# Shaping a nanobody against a leucine rich repeat protein

The target is a leucine rich repeat protein from Slackia heliotrinireducens, possibly a single domain of it. Its site is largely helical, with an acidic patch beside a tyrosine-rich surface.

Target sequence: MAPDRKPDIASADPQERELAARDDSLSADALRKASFDADADVRCTVANNPNTPIDALERLARDEDPDVREDAALRSELSARTLTELAADNHYSVRCAVAQNPNTPPEALRLLCDDEDPYVRLYVASHENTPIDVLKRLALSFDAHVRRTAEATLDTVLRAE

Starting nanobody, numbered sequentially rather than by an antibody scheme: QVQLQESGGGLVQPGGSLRLSCAASGFTGPIYAMGWFRQAPGKEREFVAASQRDLGLINYADSVKGRFTISTDNAKNTVYLQMNSLNSGDTAVYYCAASNNKIISLHRENRFDYWGQGTQVTVSS

Here is the predicted structure of the unmutated complex.
């Protein structure tokens, strides 16, 4: 049976701080402070906490650790400007997260549609905000998976018209 | 209650094959991703392979590409891992993982909310 004591966000043990950072009842101020934690796993947990304030999320989107940036990039609260900046990230996993964020603007998706990584292109092909001309271009891709995905998205987008 | 049940582990000779399976039960909504992670003694748990239902994405760790094949039976909420050309580096506890969210970094374990208890795979040296 687990101990009755709550994990302490101020603990010297980073694993305890990480567990504490999962708590949905943490205040915005506690989450801001934890967003500067020395341990990247704690910062990742903060990026995934539903109560983390937007200013902390925007900062975590510029974190030195690509896993932290990826977690922040998935948050729908991020600004279009930040999502567009992250579309140029040097880690494919961050660019993949941008391509699947529901609020990613069309201009960021244009940057990503020619990405060297096939998963990034696949996520662009599936995105609702991808411009129709980009979807038509992806539907001509040599990659069959990208091609079929773009065709399916085109069908969905054109029927909604 | 959510449960993931692994099976198919065991002892095998180098170059041999095993097939793991994992059945998920107790989910109230759709399962969007299932996959496999493994942990060798004294090492951190690492990604092996995962499949994402929504986009049909499949991702493999570089160390297993060409030797392992992931597949799914979506009607049974079951994922399989066919492991061929096994070597001693593949000895580990293999964990099944699942997510009912559309989150897509298939190689990261924090994207998976549900975990099995693991099944031992041992490749004799």
């Amino acid at each position: 049976m687990a101990p009755d004591r709550k994990p302490d966000i101020a603990s010297a043990d980073p694993q305890e701080r990480e567990l504490a950072a999962r708590d949905d009842s943490l205040s915005a101020d506690a989450l801001r402070k934890a967003s500067f934690d020395a341990d990247a796993d704690v910062r990742c947990t903060v990026a995934n906490n539903p109560n983390t304030p937007i200013d902390a999320l925007e900062r975590l989107a510029r974190d030195e650790d690509p896993d932290v940036r990826e977690d922040a990039a998935l948050r729908s609260e991020l600004s279009a400007r930040t999502l567009t900046e992250l579309a140029a990230d040097n880690h494919y996993s961050v660019r993949c997260a941008v391509a699947q964020n529901p609020n990613t603007p069309p201009e960021a998706l244009r940057l990503l549609c020619d990405d060297e990584d096939p998963y990034v292109r696949l996520y662009v092909a599936s995105h609702e905000n991808t411009p129709i001309d980009v979807l038509k271009r992806l539907a001509l891709s040599f990659d069959a998976h990208v091609r079929r995905t773009a065709e399916a998205t085109l069908d969905t987008v054109l029927r909604a018209e | 209650q959510v449960q993931l049940q692994e099976s198919g582990g065991g002892l095998v000779q180098p170059g041999g094959s095993l097939r793991l399976s994992c059945a998920a039960s107790g989910f109230t909504g759709p399962i969007y991703a299932m996959g496999w992670f493994r942990q060798a003694p004294g090492k951190e748990r690492e990604f092996v392979a995962a499949s994402q239902r929504d986009l049909g994405l499949i991702n493999y760790a570089d160390s297993v590409k060409g030797r392992f094949t992931i597949s799914t039976d979506n009607a049974k909420n079951t994922v399989y891992l066919q492991m061929n050309s096994l070597n001693s580096g593949d000895t580990a506890v293999y964990y099944c993982a699942a997510s009912n969210n559309k989150i897509i970094s298939l190689h990261r374990e924090n994207r998976f909310d549900y975990w099995g208890q693991g099944t031992q795979v041992t490749v004799s040296s």

Every structure and binding outcome here is a prediction from a modelled interface, never a measurement.

Initially, the binder's CDR2 loop rests on the target's Tyr119, Leu122 and Tyr123, while CDR3 meets Gln100 and the acidic Asp67, Glu70 and Asp71. Mutations are always in the binder, and each design is built from and compared with the incumbent, the best so far.

## CDR3 and its CDR2 neighbours

Does Ile58Thr/Lys102Pro damage binding? It does; predicted binding suffers. Ile58 made a backbone hydrogen bond to the target's Tyr119, and Lys102 grazed Gln100. The variant has no reliable pose, though proline could plausibly distort CDR3.

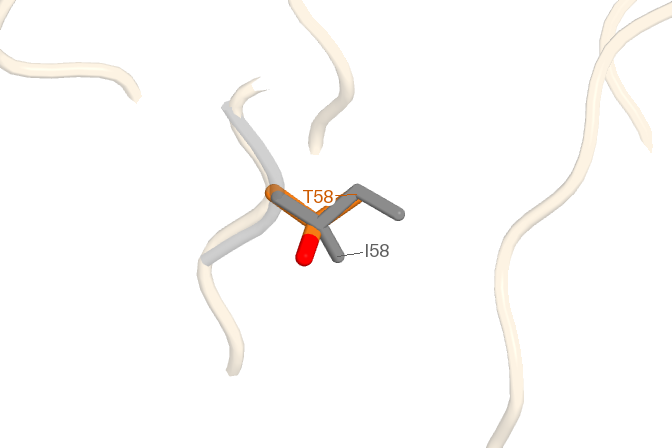
Ile58Thr laid onto the earlier pose, with old side chains gray, new ones orange and target residues blue, though none is near enough to appear here. These views use one predicted model apiece and draw its polar contacts as dashes; the text follows the consensus of the predictions, so the two can differ.

Could Ile58Thr/Ile103Val/Arg111Gln give a tighter hold? Yes, a far tighter predicted hold. Thr58 keeps the backbone bond, which casts suspicion on the earlier proline. Val103 packs against the target's Leu74 and Gln100, which isoleucine only brushed. Gln111 trades salt bridges with Glu70 and Asp71 for a hydrogen bond to Asn48.

Nearby, the binder's His107 gains a hydrogen bond to Glu70, while Arg108 loses its Glu70 salt bridge and its bond to Asp67's backbone. Fit may matter more than added positive charge, but no mutation can be credited alone. All three carry forward in the new incumbent.

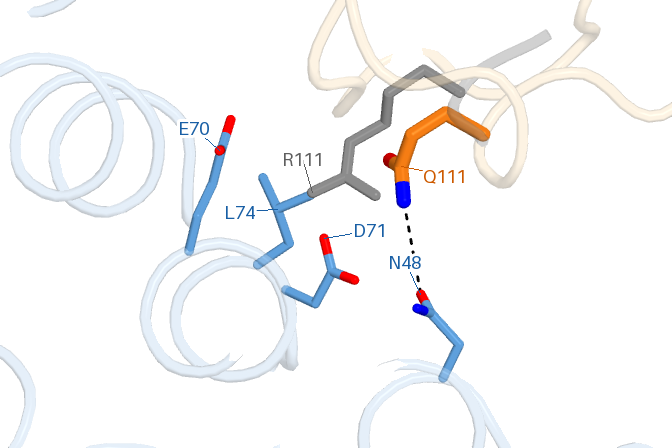
Arg111Gln with the target's Asn48, Glu70, Asp71 and Leu74.

How does Ser105Met/Arg108Lys change affinity? It probably lowers it sharply. Ser105 hydrogen-bonded to the target's Glu70, and Arg108 formed salt bridges with Asp67 and Asp71. Methionine lacks the hydroxyl, and lysine offers fewer hydrogen-bond donors, but no dependable pose shows which matters.

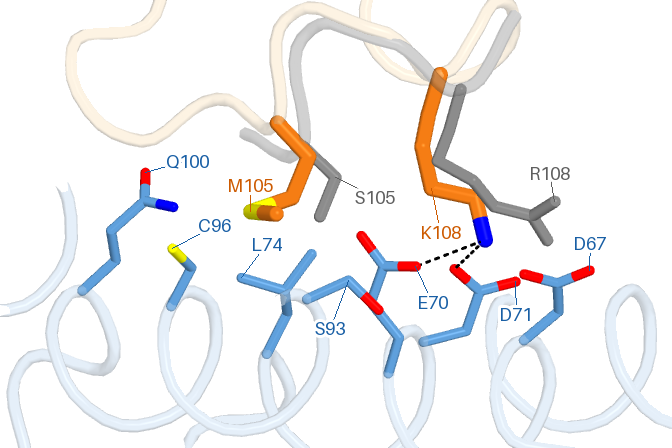
Arg108Lys and Ser105Met near the target's Asp67, Glu70 and Asp71.

## CDR2 on the tyrosine surface

Is it true that Leu57Phe/Gln111Arg binds less tightly than the incumbent? True, far less tightly by prediction. Leu57 nestled against the target's Tyr119, Leu122 and Tyr123, where a ring may fit poorly, and arginine replaces the glutamine that bonded to Asn48. The new pose is uncertain.

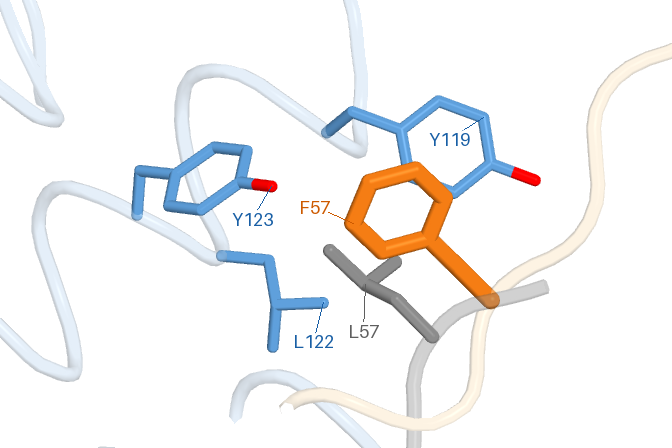
Leu57Phe with the target's Tyr119, Leu122 and Tyr123.

Does Gly56Ala favour binding or disfavour it? Neither, the prediction suggests. Both residues only skim the target's His145, so the added methyl seems to have little to do. The incumbent keeps glycine.

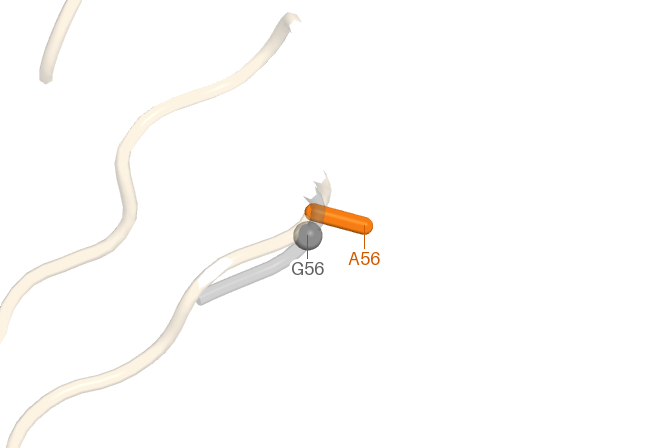
Gly56Ala, with no target residue close enough to draw.

How does Leu55Asp/Leu57Ile/Gln111Arg bind beside the incumbent? Much more weakly, in the model. Leu55 lay against the target's Tyr123 and Ser126, its backbone bonded to His145. Burying aspartate there could be costly, but Leu57's packing and Gln111's bond are also at stake, and no trustworthy pose emerges.

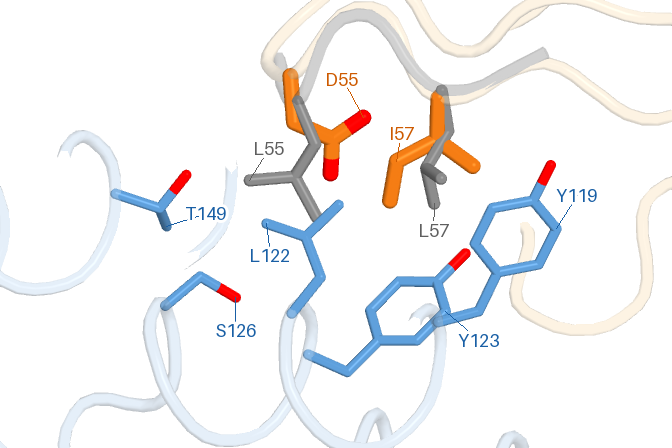
Leu55Asp and Leu57Ile laid onto the earlier pose, near the target's Tyr119, Leu122, Tyr123 and Ser126.

## Both loops across the site

Does Gln52Phe/Val103Ile harm binding? It does; predicted binding suffers badly. Gln52 had no steady contact, and phenylalanine merely grazes the target's Tyr123. Ile103 retains Leu74 and Gln100 and adds Pro102. These contacts do not explain the loss: touching more need not mean fitting better.

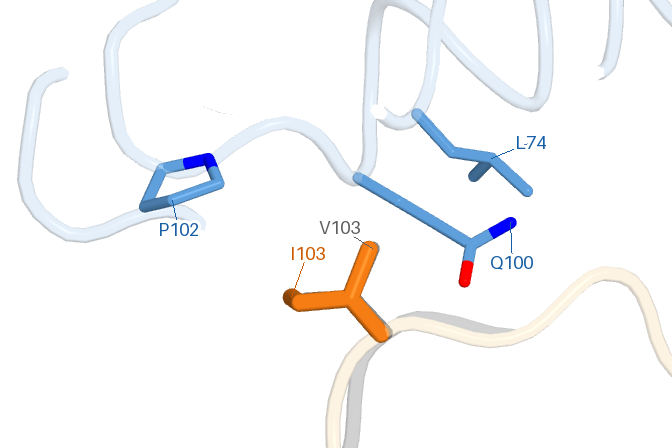
Val103Ile with the target's Leu74, Gln100 and Pro102.

Could Leu55Arg/Arg108Asp tighten the hold? No, the computed hold is far looser. Charge again replaces the leucine against the target's Tyr123, and aspartate replaces the arginine that paired with Asp67 and Asp71. Repulsion there is plausible, though the pose is unresolved.

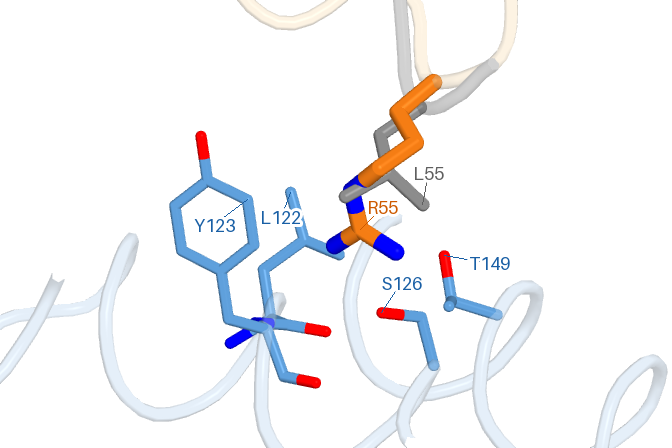
Leu55Arg laid onto the earlier pose, near the target's Leu122, Tyr123, Ser126 and Thr149.

What does Asn59Met/Ser105Thr/His107Tyr do to affinity? It is predicted to lower it greatly. Asn59 only brushed the target's Tyr119, whereas Ser105 and His107 both hydrogen-bonded to Glu70. Threonine and tyrosine can donate such bonds too, so shape may be the difficulty, but there is no reliable pose to check.

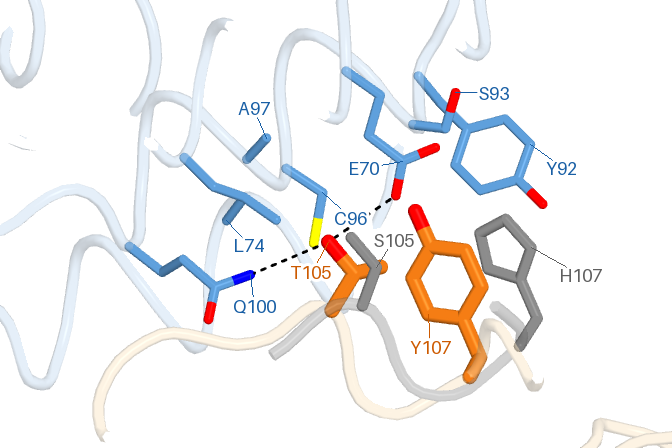
Ser105Thr and His107Tyr near the target's Glu70, Leu74, Ser93 and Gln100.

Would it be true to call Val103His/Arg108Asn the weaker binder? Yes, it is predicted to be much weaker. A polar ring replaces the valine against the target's Leu74 and Gln100, and neutral asparagine cannot form Arg108's salt bridges. Either could explain why the model finds no convincing placement.

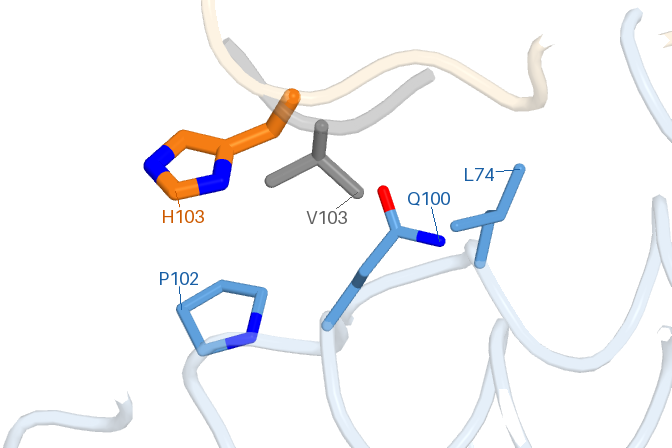
Val103His with the target's Leu74, Gln100 and Pro102.

Does Ile104Phe/Arg108Lys/Glu109Ala help or hinder binding? It hinders predicted binding. Phe104 preserves the backbone bond to the target's Gln100, and position 109 has no steady contact either way. Lys108 packs along the acidic patch and bonds to Asp67's backbone, but keeps only the Asp71 salt bridge. Arginine may span the two aspartates better, although that mutation is not isolated.

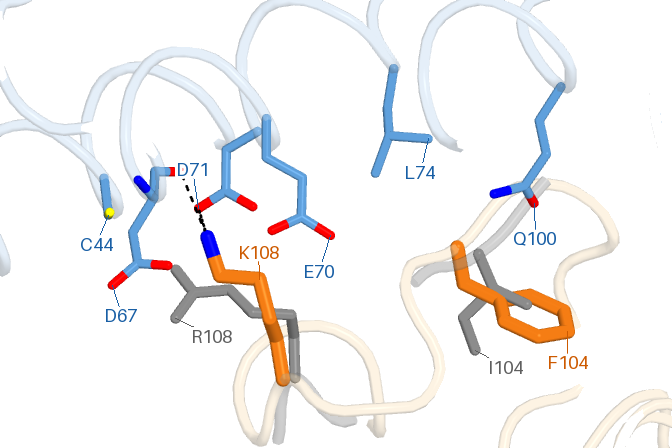
Arg108Lys and Ile104Phe near the target's Asp67, Glu70, Asp71 and Gln100.

How does Leu57Ile/Asn59Trp/Ser105Leu compare with the incumbent? It binds far more weakly in the model. Ile57 keeps leucine's partners, Trp59 spreads over the target's Tyr92, Cys96 and Tyr119, and Leu105 packs against Glu70, Leu74 and Ala97. Arg108 even regains its Glu70 salt bridge. Yet the hydrogen bonds from Ser105 to Glu70 and Gln111 to Asn48 vanish, and extra packing apparently cannot compensate.

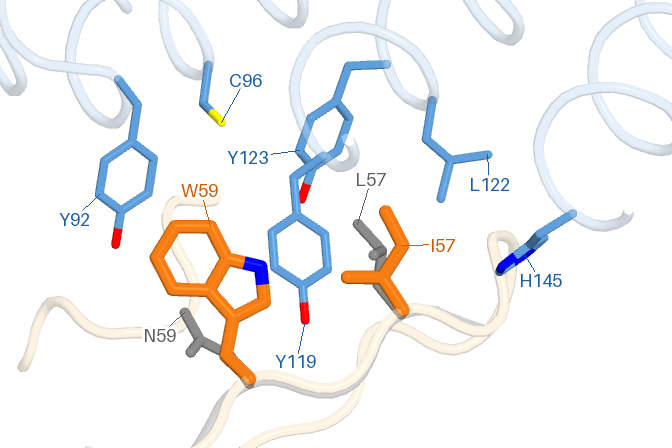
Leu57Ile and Asn59Trp near the target's Tyr92, Cys96, Tyr119 and Tyr123.

## Around the target's Glu70

Does His107Ala damage binding? It does; computed binding weakens. Alanine loses the hydrogen bond to the target's Glu70 and finds no steady replacement, although Ser105 now packs against that glutamate. This lone mutation suggests that histidine's bond is useful.

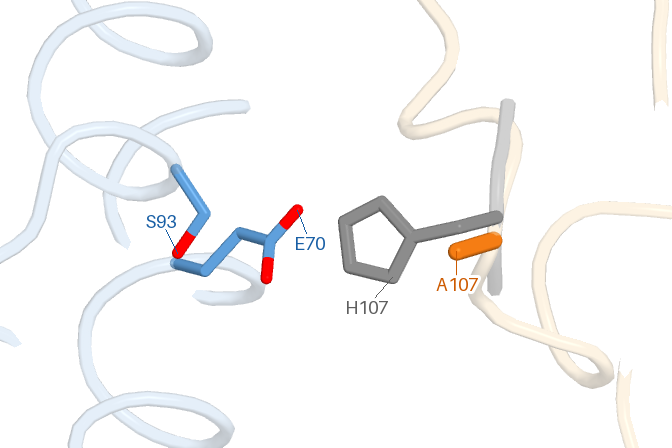
His107Ala with the target's Glu70 and Ser93.

Could Val103Tyr/Ser105Asp give a firmer grip? No, a far looser one is predicted. Tyrosine may crowd valine's place against the target's Leu74 and Gln100, while aspartate swaps Glu70's hydrogen-bond partner for a like charge. Both remain inferences, since the pose is unreliable.

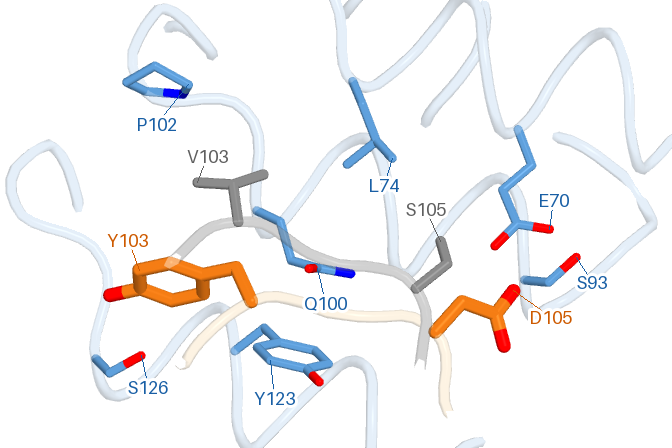
Val103Tyr and Ser105Asp near the target's Glu70, Leu74, Gln100 and Pro102.

## The margins of the interface

How does Leu106Phe change affinity? It probably raises it. Leucine had no steady contact, and phenylalanine lightly touches the target's Tyr123. Meanwhile, the binder's Ser105 gains packing against Glu70 and Leu57 loses it against Leu122. So light a touch hardly explains the gain; the loops may settle differently. This design becomes the incumbent.

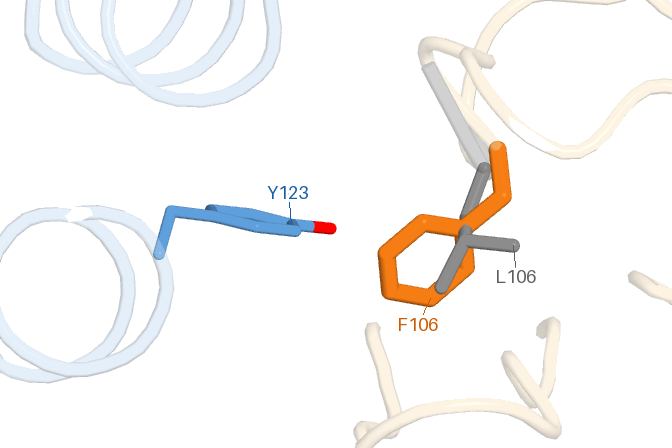
Leu106Phe beside the target's Tyr123.

Is it true that Asp54Leu/Asp113Glu binds less tightly than the incumbent? False; it is predicted to bind more tightly. Neither position contacts the target steadily, before or after, but the binder's Gln52 gains a hydrogen bond to the target's Tyr123. The effect seems indirect, perhaps through loop shape, and cannot be assigned to either mutation. Both are kept.

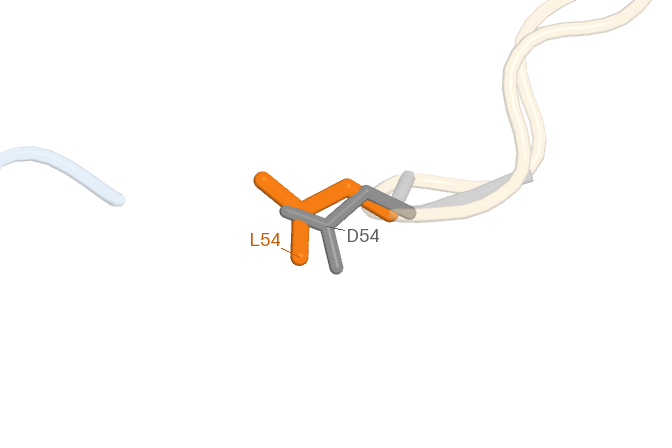
Asp54Leu, with no target residue close enough to draw.

## What this target wants

The best design carries Asp54Leu/Ile58Thr/Ile103Val/Leu106Phe/Arg111Gln/Asp113Glu. It has a confidently modelled interface and far better predicted binding than the start.

Its sequence: QVQLQESGGGLVQPGGSLRLSCAASGFTGPIYAMGWFRQAPGKEREFVAASQRLLGLTNYADSVKGRFTISTDNAKNTVYLQMNSLNSGDTAVYYCAASNNKVISFHRENQFEYWGQGTQVTVSS

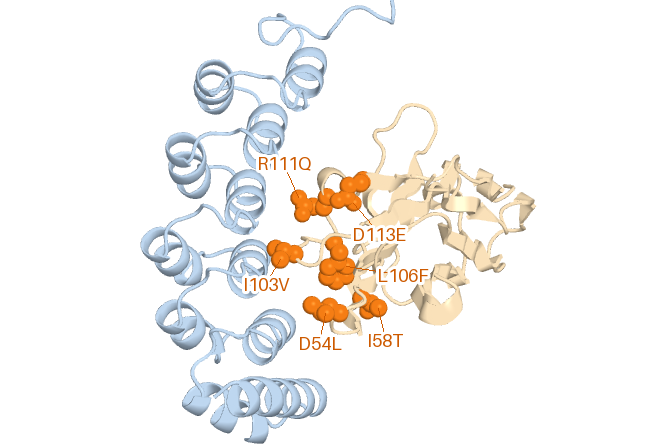
The final complex, target pale blue and binder pale orange, with side chains that differ from the start as orange spheres.

In CDR2, the predictions favor leucines at 55 and 57 against the target's tyrosine surface, with Gln52 bonding to Tyr123. Backbone hydrogen bonds from binder positions 55, 58 and 104 reach the target's His145, Tyr119 and Gln100, respectively.

In CDR3, they favor compact, nonpolar Val103 against the target's Leu74 and Gln100, and phenylalanine at 106 near Tyr123. The polar side suits precisely placed donors: Ser105 and His107 for Glu70, Arg108 for Asp67 and Asp71, Asn110 for Asp71, and neutral Gln111 for Asn48.

They disfavor removing histidine at 107. More tentatively, since these mutations came in combinations, they argue against charge at 55, proline at 102, larger residues at 103, replacing Ser105 or Arg108, and restoring arginine at 111.